The target was the bacterial motility quorum-sensing regulator, a GCU-specific mRNA interferase toxin.

Target sequence: MEKNTPHCKLADVQGLARVGKIRITKSAVIGAAALGFGPAAIVETLMSLDRRDFRKSMTTYADHRVWQDVYCAATEAGMVYLKLTVVDDVLVVSFKEL

Starting antibody Fv, numbered sequentially along each chain: VH: QVQLQESGPGLVKPSETLSLTCTVSGFSVSEYSWHWVRQAPGKGLEWLGVIVELGKTRYNTPFTSRLTISVDTSKNQFSLKLSSVTAADTAVYYCARFSPYKKHHWGQGTLVTVSS VL: EIVLTQSPDFQSVTPKEKVTITCRASQSVYNNLHWYQQKPDQSPKLLIKHADRLLSGIPSRFSGSGSGTDFTLTINSLEAEDAATYYCQQGASGLYTFGQGTKLEIK

Modelled complex:
Amino acid sequence: MEKNTPHCKLADVQGLARVGKIRITKSAVIGAAALGFGPAAIVETLMSLDRRDFRKSMTTYADHRVWQDVYCAATEAGMVYLKLTVVDDVLVVSFKEL
Amino acid sequence: QVQLQESGPGLVKPSETLSLTCTVSGFSVSEYSWHWVRQAPGKGLEWLGVIVELGKTRYNTPFTSRLTISVDTSKNQFSLKLSSVTAADTAVYYCARFSPYKKHHWGQGTLVTVSS
Amino acid sequence: EIVLTQSPDFQSVTPKEKVTITCRASQSVYNNLHWYQQKPDQSPKLLIKHADRLLSGIPSRFSGSGSGTDFTLTINSLEAEDAATYYCQQGASGLYTFGQGTKLEIK
């Protein structure tokens, strides 16, 4: 399922990340490295997002109650697909070439 | 405040290697991506390439066989080498940072002339 | 490669008139399109980022619009100091390109 509104407010996501309540999946770390970035660039990119970067929110295939917000973000290596959710902490699920 | 300053020889002989260095102040060179751009006299801006944080490089297609961009973290510098130059490589060379969400930074540019 | 084509290449303009410069991308660059001003013997100066975000310190007579493939830079009341060459730039693919430039002269 998909929707055109964020499931989590971006300000709240950025607030959690600012105090270190952020986790990054191995997949997101690998995606960033493929572009030439370390994990810090994922956090910097997330903190630089604004609501105009939002693309869609989508549920996981396994559980339609779990929503993930997708952003199209600019980086120095081009546009990236950044997917995140909140599970107590922010979880960056994907960070990859768009 | 961030400053970028190009340095290197202003004259290079044909078939030799053009070598330039950009000295970065205000940022650590290892924390960001860095670009080279050139402008032939009376012509437009031409992007040459970028080196990303972990050292991955991307080069404009015409330059992939001749261009090397590298970083020297001990001197807080990044560098350009362009091999097998011809008169067509005469240009003002700029180093730059193109932050997508922050200010862009440009060096003041340095003219390199390729001539016998 | 993403090609940026500007129009016009050259324009001679009377002060206080409105100027429109276009930039067309060969494929979508989303909002990753930036406008520069360059005066003779100077480094390029960023005016607008992300299609329509005017940088601090840039006069409000400058504005940008567009997304995807079609972008416009507008100068609503041209001033003599605006005589310069203007470039669009994109980096959406991680390979950067500039438009060919638009030279503005004052009559």

All structures and binding changes below were computed predictions, not measurements.

## Round 1

Light-chain Y30G and S93G brought a large predicted setback from the starting design, which served as the first baseline. Y30 had rested against target M79 and L98, while S93 only grazed target A77 and G78. The variant could not be placed reliably, perhaps because the glycines removed an aromatic contact and loosened two loops.

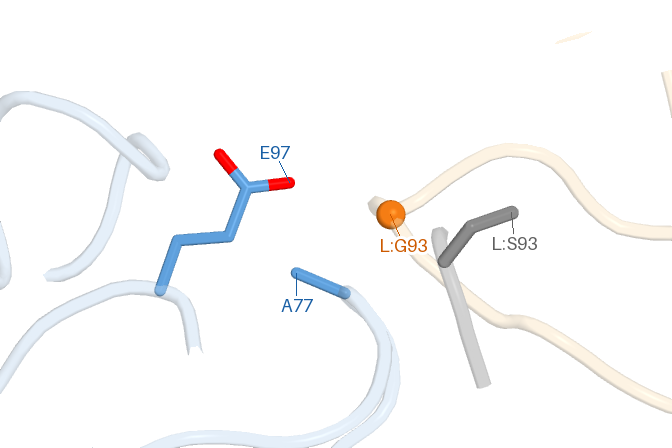
Light-chain S93G, with the old side chain in gray, the new residue in orange and target A77 and E97 in blue. In every panel, a dashed line is a polar contact in that particular model; the discussion ignores those that don't recur across predictions.

## Round 2

Heavy-chain L54G with light-chain Y30G and N32M probably impaired binding severely, according to the prediction. L54 had covered target G36, F37 and G38, and both light-chain residues had touched target M79. No dependable complex emerged, plausibly because two separate patches lost packing at once.

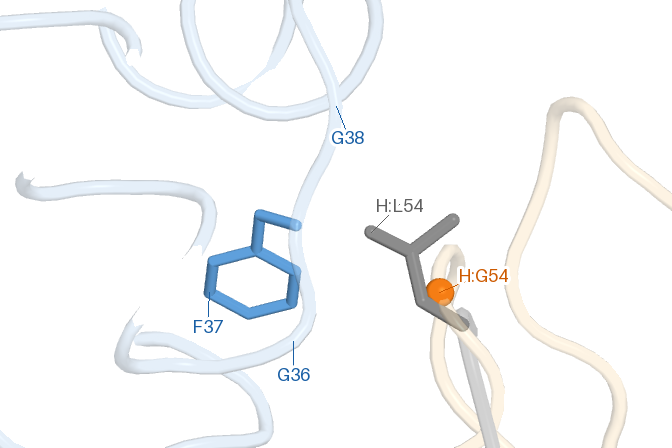
Heavy-chain L54G beside target G36, F37 and G38.

## Round 3

With heavy-chain L54G and Y101R engineered in, the binder was predicted to be a far looser partner. G54 merely brushed target G36, losing the leucine's packing and backbone hydrogen bond, and heavy-chain E53 left target F37. R101 bonded to the backbone of target S48 but gave up the tyrosine's hold on target A74, apparently a poor exchange.

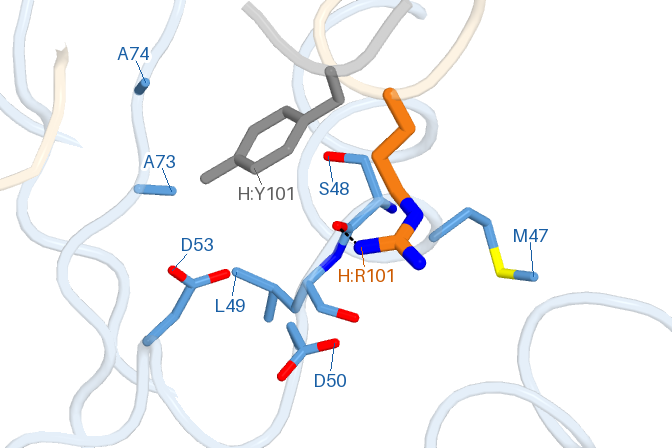
Heavy-chain Y101R near target S48, D50, D53 and A74.

## Round 4

Heavy-chain K56I with light-chain R53D and Y96L gave what was expected to be a much poorer binder than the baseline. K56 and Y96 had hydrogen-bonded to the target backbone at A34 and E76, respectively, and R53 had formed a salt bridge with target D50. The new arrangement was uncertain, but aliphatic side chains cannot donate hydrogen bonds, and aspartate may have repelled D50.

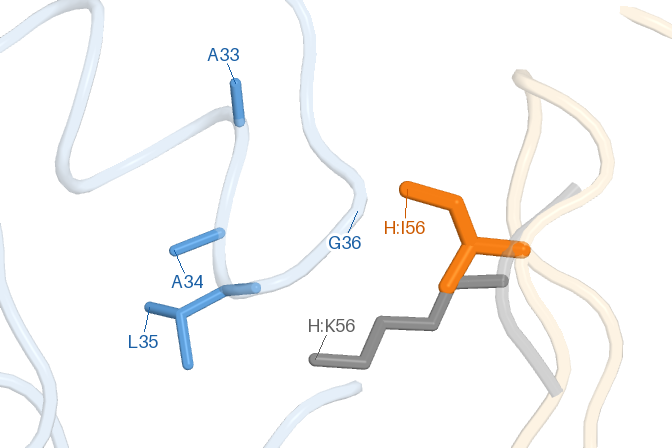
Heavy-chain K56I, overlaid on the baseline pose, near target A34 and G36.

## Round 5

The computed result for heavy-chain L54R and R97K with light-chain Y30K was a large setback. R97 had scarcely reached target E76, whereas L54 and Y30 had lain against target F37 and M79, respectively. Charges may have suited those nonpolar surfaces badly, although no reliable structure was available to show it.

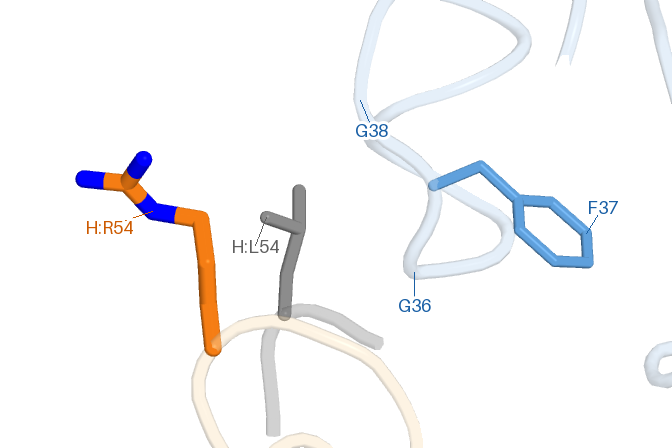
Heavy-chain L54R, overlaid on the baseline pose, beside target G36, F37 and G38.

## Round 6

Light-chain G94R and L95P were modelled as a probable impairment. R94 gained packing and a hydrogen bond at target A77, while position 95 stayed clear of the target. However, heavy-chain R58 lost its packing on that same alanine, and heavy-chain S33 lost a hydrogen bond to target E76. The local gain seemingly came at a cost elsewhere.

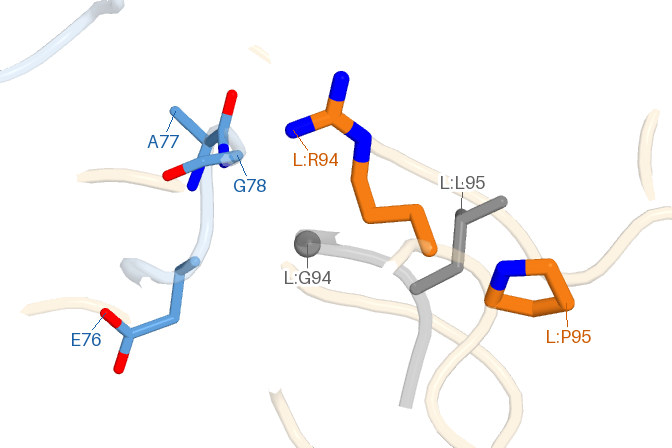
Light-chain G94R and L95P near target E76, A77 and G78, with the old binder overlaid on the new pose.

## Round 7

Once given heavy-chain L54Y and R58T, the binder was expected to hold the target far more loosely. L54 had fitted against the target's G36–G38 loop, and R58 had bonded to the backbone of target A77. No convincing pose resulted; tyrosine may have been too bulky, or threonine too short.

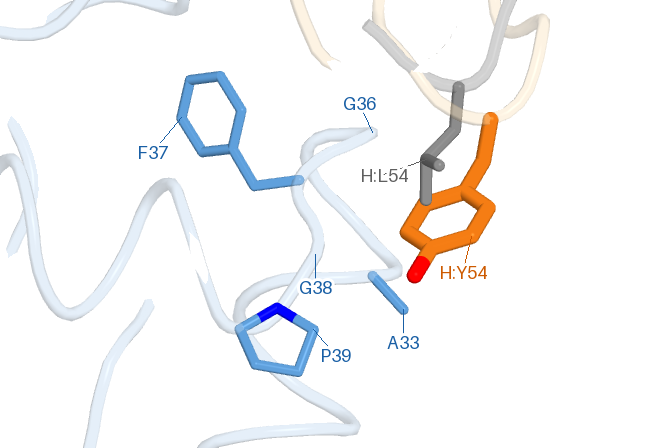
Heavy-chain L54Y beside target A33 and G36 through P39.

## Round 8

Heavy-chain L54W and K56M made a much poorer predicted binder than the baseline. Both original residues had leaned on target G36, and methionine could not supply the lysine's hydrogen bond to target A34. With the variant's placement unresolved, the two effects could not be separated.

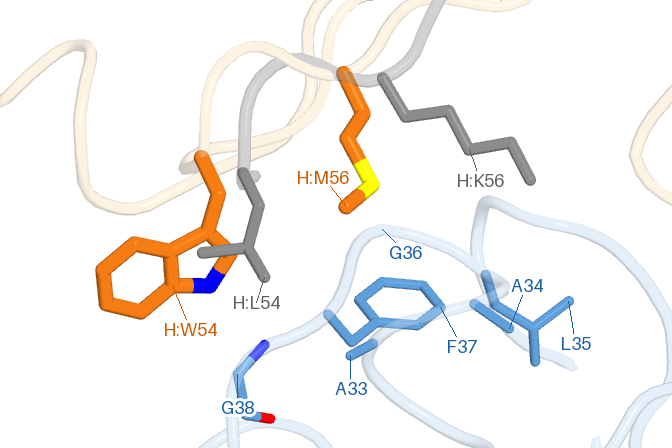
Heavy-chain L54W and K56M, overlaid on the baseline pose, along target A33 through G38.

## Round 9

Heavy-chain Y32L and P100N with light-chain Y96R amounted to a neutral change in predicted binding. L32 lost a marginal contact with target E76, and N100 traded proline's packing along target A74–E76 for a hydrogen bond to the A74 backbone. R96 formed a salt bridge with target E76, where tyrosine had bonded to the backbone, and heavy-chain H35 gained a hydrogen bond to that glutamate as S33 lost one. Gains and losses appeared to cancel, and the starting design remained the baseline.

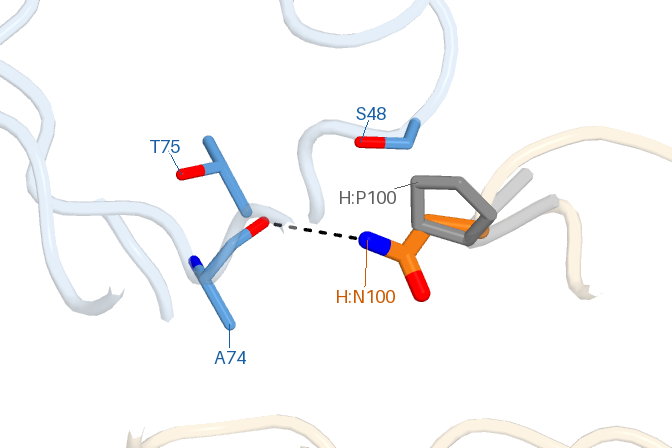
Heavy-chain P100N near target S48, A74 and T75, with the old binder overlaid on the new pose.

## Round 10

Against this target, heavy-chain S33H and Y101N caused a severe computed impairment. S33 had held target E76 through both backbone and side chain, and Y101 had spanned target S48 and A74. The complex could not be modelled with confidence; histidine may have crowded the glutamate, while asparagine offered less packing surface than tyrosine.

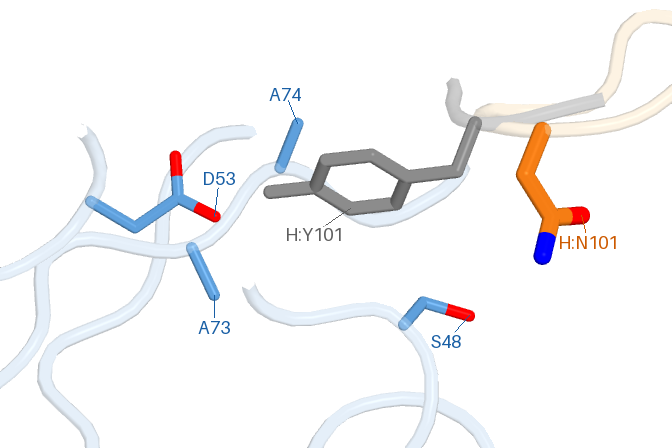
Heavy-chain Y101N, overlaid on the baseline pose, near target S48 and A74.

## Round 11

Introducing light-chain N32D and Y96S yielded a looser predicted partner. Position 32 shifted from target M79 to A74, and S96 lost the tyrosine's hydrogen bond to the backbone of target E76. Either change could have been responsible.

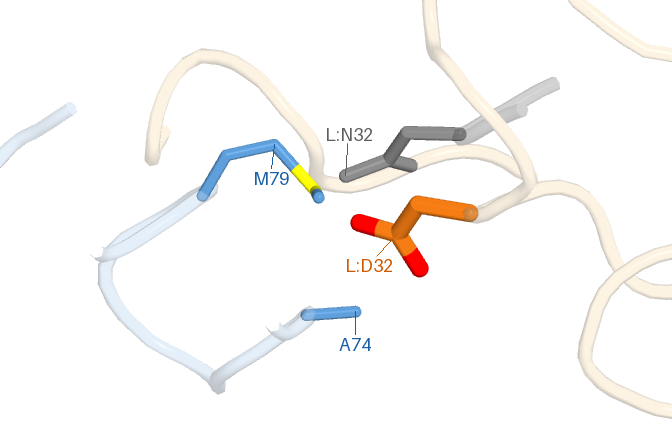
Light-chain N32D near target A74 and M79.

## Round 12

With heavy-chain Y32L and V52F, the prediction indicated a better binder than the baseline. F52 kept valine's contacts with target G36 and F37 and also reached target E76 and A77, so one ring bridged two loops. L32 made no lasting contact, light-chain H50 met target A74, and heavy-chain H35 again took over a hydrogen bond to target E76 from S33. Because Y32L had also appeared in neutral round 9, the ring was the likelier cause, though it was not tested alone. Both substitutions entered the baseline.

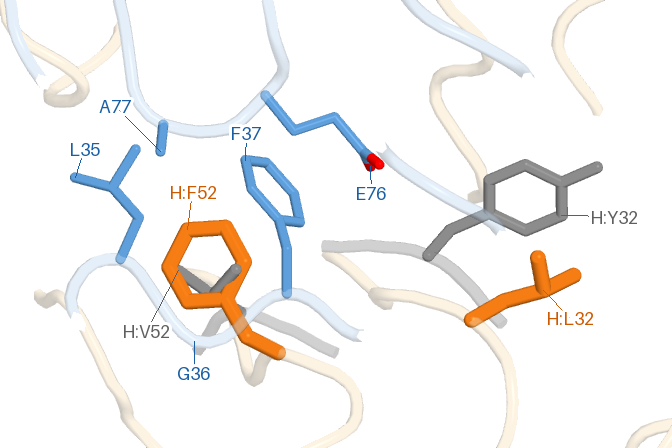
Heavy-chain V52F and Y32L with target G36, F37, E76 and A77.

## Round 13

The predicted result for light-chain A92Q, S93G and Y96A was an improvement. Q92 lost a backbone hydrogen bond with target M79, A96 withdrew from target E76, and G93 remained peripheral. Heavy-chain R58 also released target A77. In return, hydrogen bonds formed from light-chain N32 and G91 to the target backbone at T75 and G78, and from heavy-chain S33 to target E76.

The smaller residues may have let the loop settle differently, and all three substitutions were carried forward. The tolerance of S93G here also pointed to Y30G as the likelier problem in round 1.

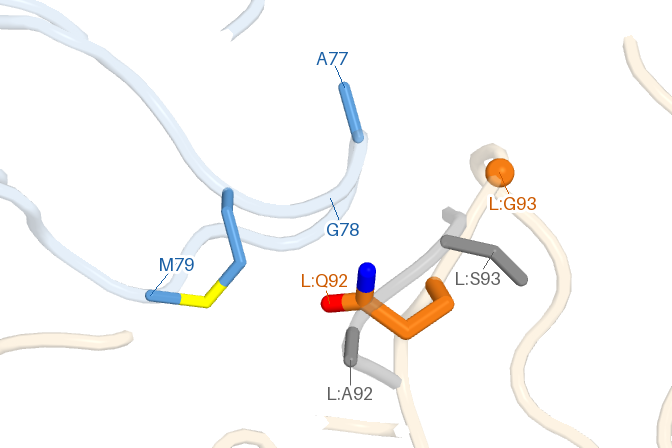
Light-chain A92Q and S93G beside target A77, G78 and M79.

## Round 14

Heavy-chain Y101E with light-chain D52R was predicted to impair binding greatly. E101 still touched target M47 and S48 but lost the ring's contact with target E44, a fellow acid. Light-chain D52 had formed a salt bridge with target R52, so its replacement set two arginines side by side. Charge repulsion was a reasonable explanation.

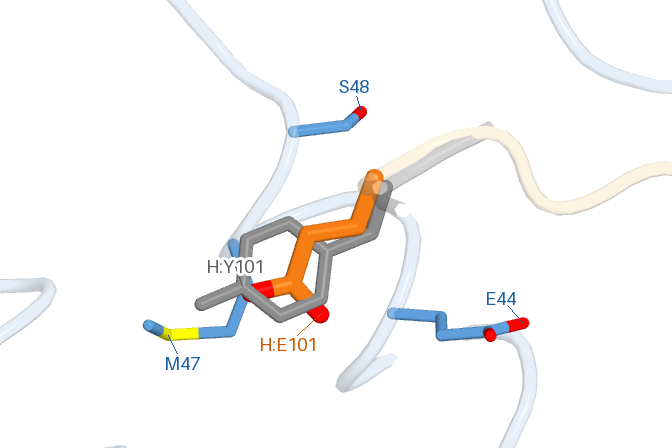
Heavy-chain Y101E against target E44, M47 and S48.

## Round 15

With light-chain G91F and G93D built in, the target was expected to find the binder a tighter partner. F91 surrendered a backbone hydrogen bond with target G78 but packed against target E76. D93 and neighboring G94 both made backbone hydrogen bonds with target A77. These gains apparently outweighed placing D93 near acidic target E97, and the variant became the baseline.

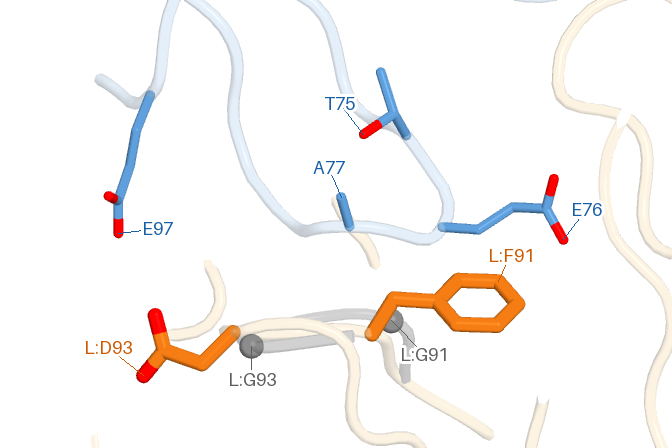
Light-chain G91F and G93D with target T75, E76, A77 and E97.

## Round 16

Heavy-chain F52V with light-chain F91G and D93S left a far poorer modelled binder than the baseline. V52 touched only target G36, and although G91 recovered its bond to target G78, neither ring remained against target E76. Light-chain positions 93 and 94 both let go of target A77. The result supported the joint value of these contacts without ranking them.

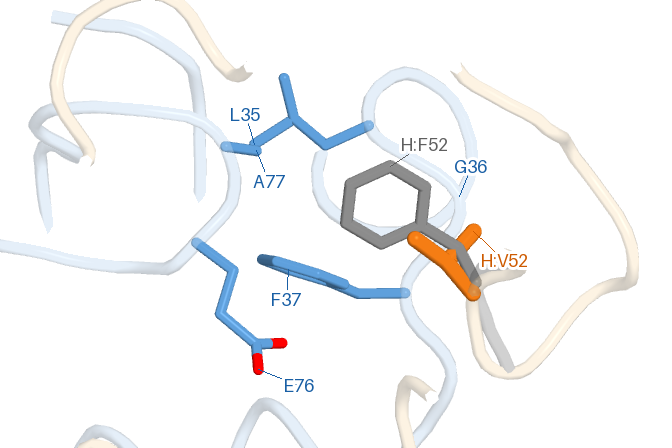
Heavy-chain F52V near target G36, F37, E76 and A77.

## Round 17

Heavy-chain R97L and F98Y with light-chain H50F were, in sum, computed to be neutral. L97 lost the salt bridge that arginine had by then formed with target E44, while Y98 and F50 preserved packing on target E76 and A74, respectively. New contacts from heavy-chain H35 to target E76 and from the heavy-chain Y101 backbone to target E44 may have compensated. The baseline was kept.

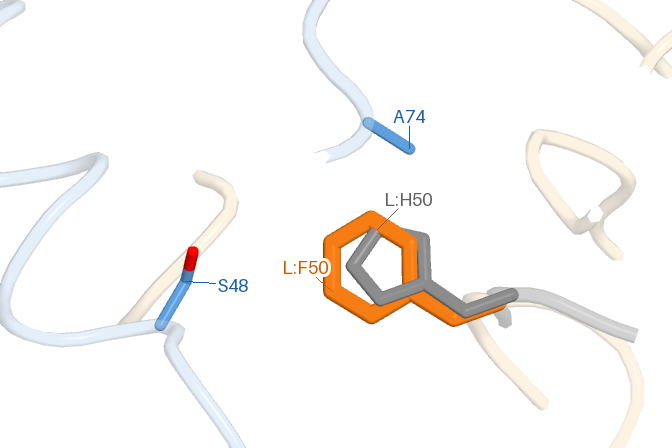
Light-chain H50F near target S48 and A74.

## The final design

The best design came from round 15 and was predicted to bind far better than the start. It carried heavy-chain Y32L and V52F and light-chain G91F, A92Q, S93D and Y96A.

Final sequence: VH: QVQLQESGPGLVKPSETLSLTCTVSGFSVSELSWHWVRQAPGKGLEWLGVIFELGKTRYNTPFTSRLTISVDTSKNQFSLKLSSVTAADTAVYYCARFSPYKKHHWGQGTLVTVSS VL: EIVLTQSPDFQSVTPKEKVTITCRASQSVYNNLHWYQQKPDQSPKLLIKHADRLLSGIPSRFSGSGSGTDFTLTINSLEAEDAATYYCQQFQDGLATFGQGTKLEIK

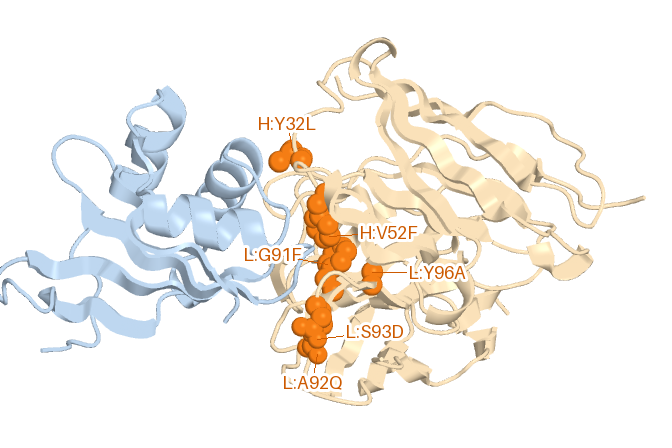
The whole final complex, with the target pale blue, the binder pale orange and side chains that differ from the start as orange spheres.

The predictions favored a binder that enclosed target E76, with aromatic rings at heavy-chain 52 and 98 and light-chain 91, and hydrogen-bond donors at heavy-chain 33 and 35. Backbone bonds from light-chain 93 and 94 secured the adjacent target A77. Around this center, they favored leucine at heavy-chain 54 on the target's G36–G38 loop, lysine at heavy-chain 56 reaching target A34, tyrosine at heavy-chain 101 along the target's E44–S48 helix, tyrosine at light-chain 30 on target M79, and an acid at light-chain 52 opposite target R52.

Since every round combined substitutions, these individual preferences remained inferences. The changes to avoid, by prediction, were replacing heavy-chain L54 or Y101 or light-chain Y30, removing the added rings around target E76, and reversing the charges at light-chain 52 and 53.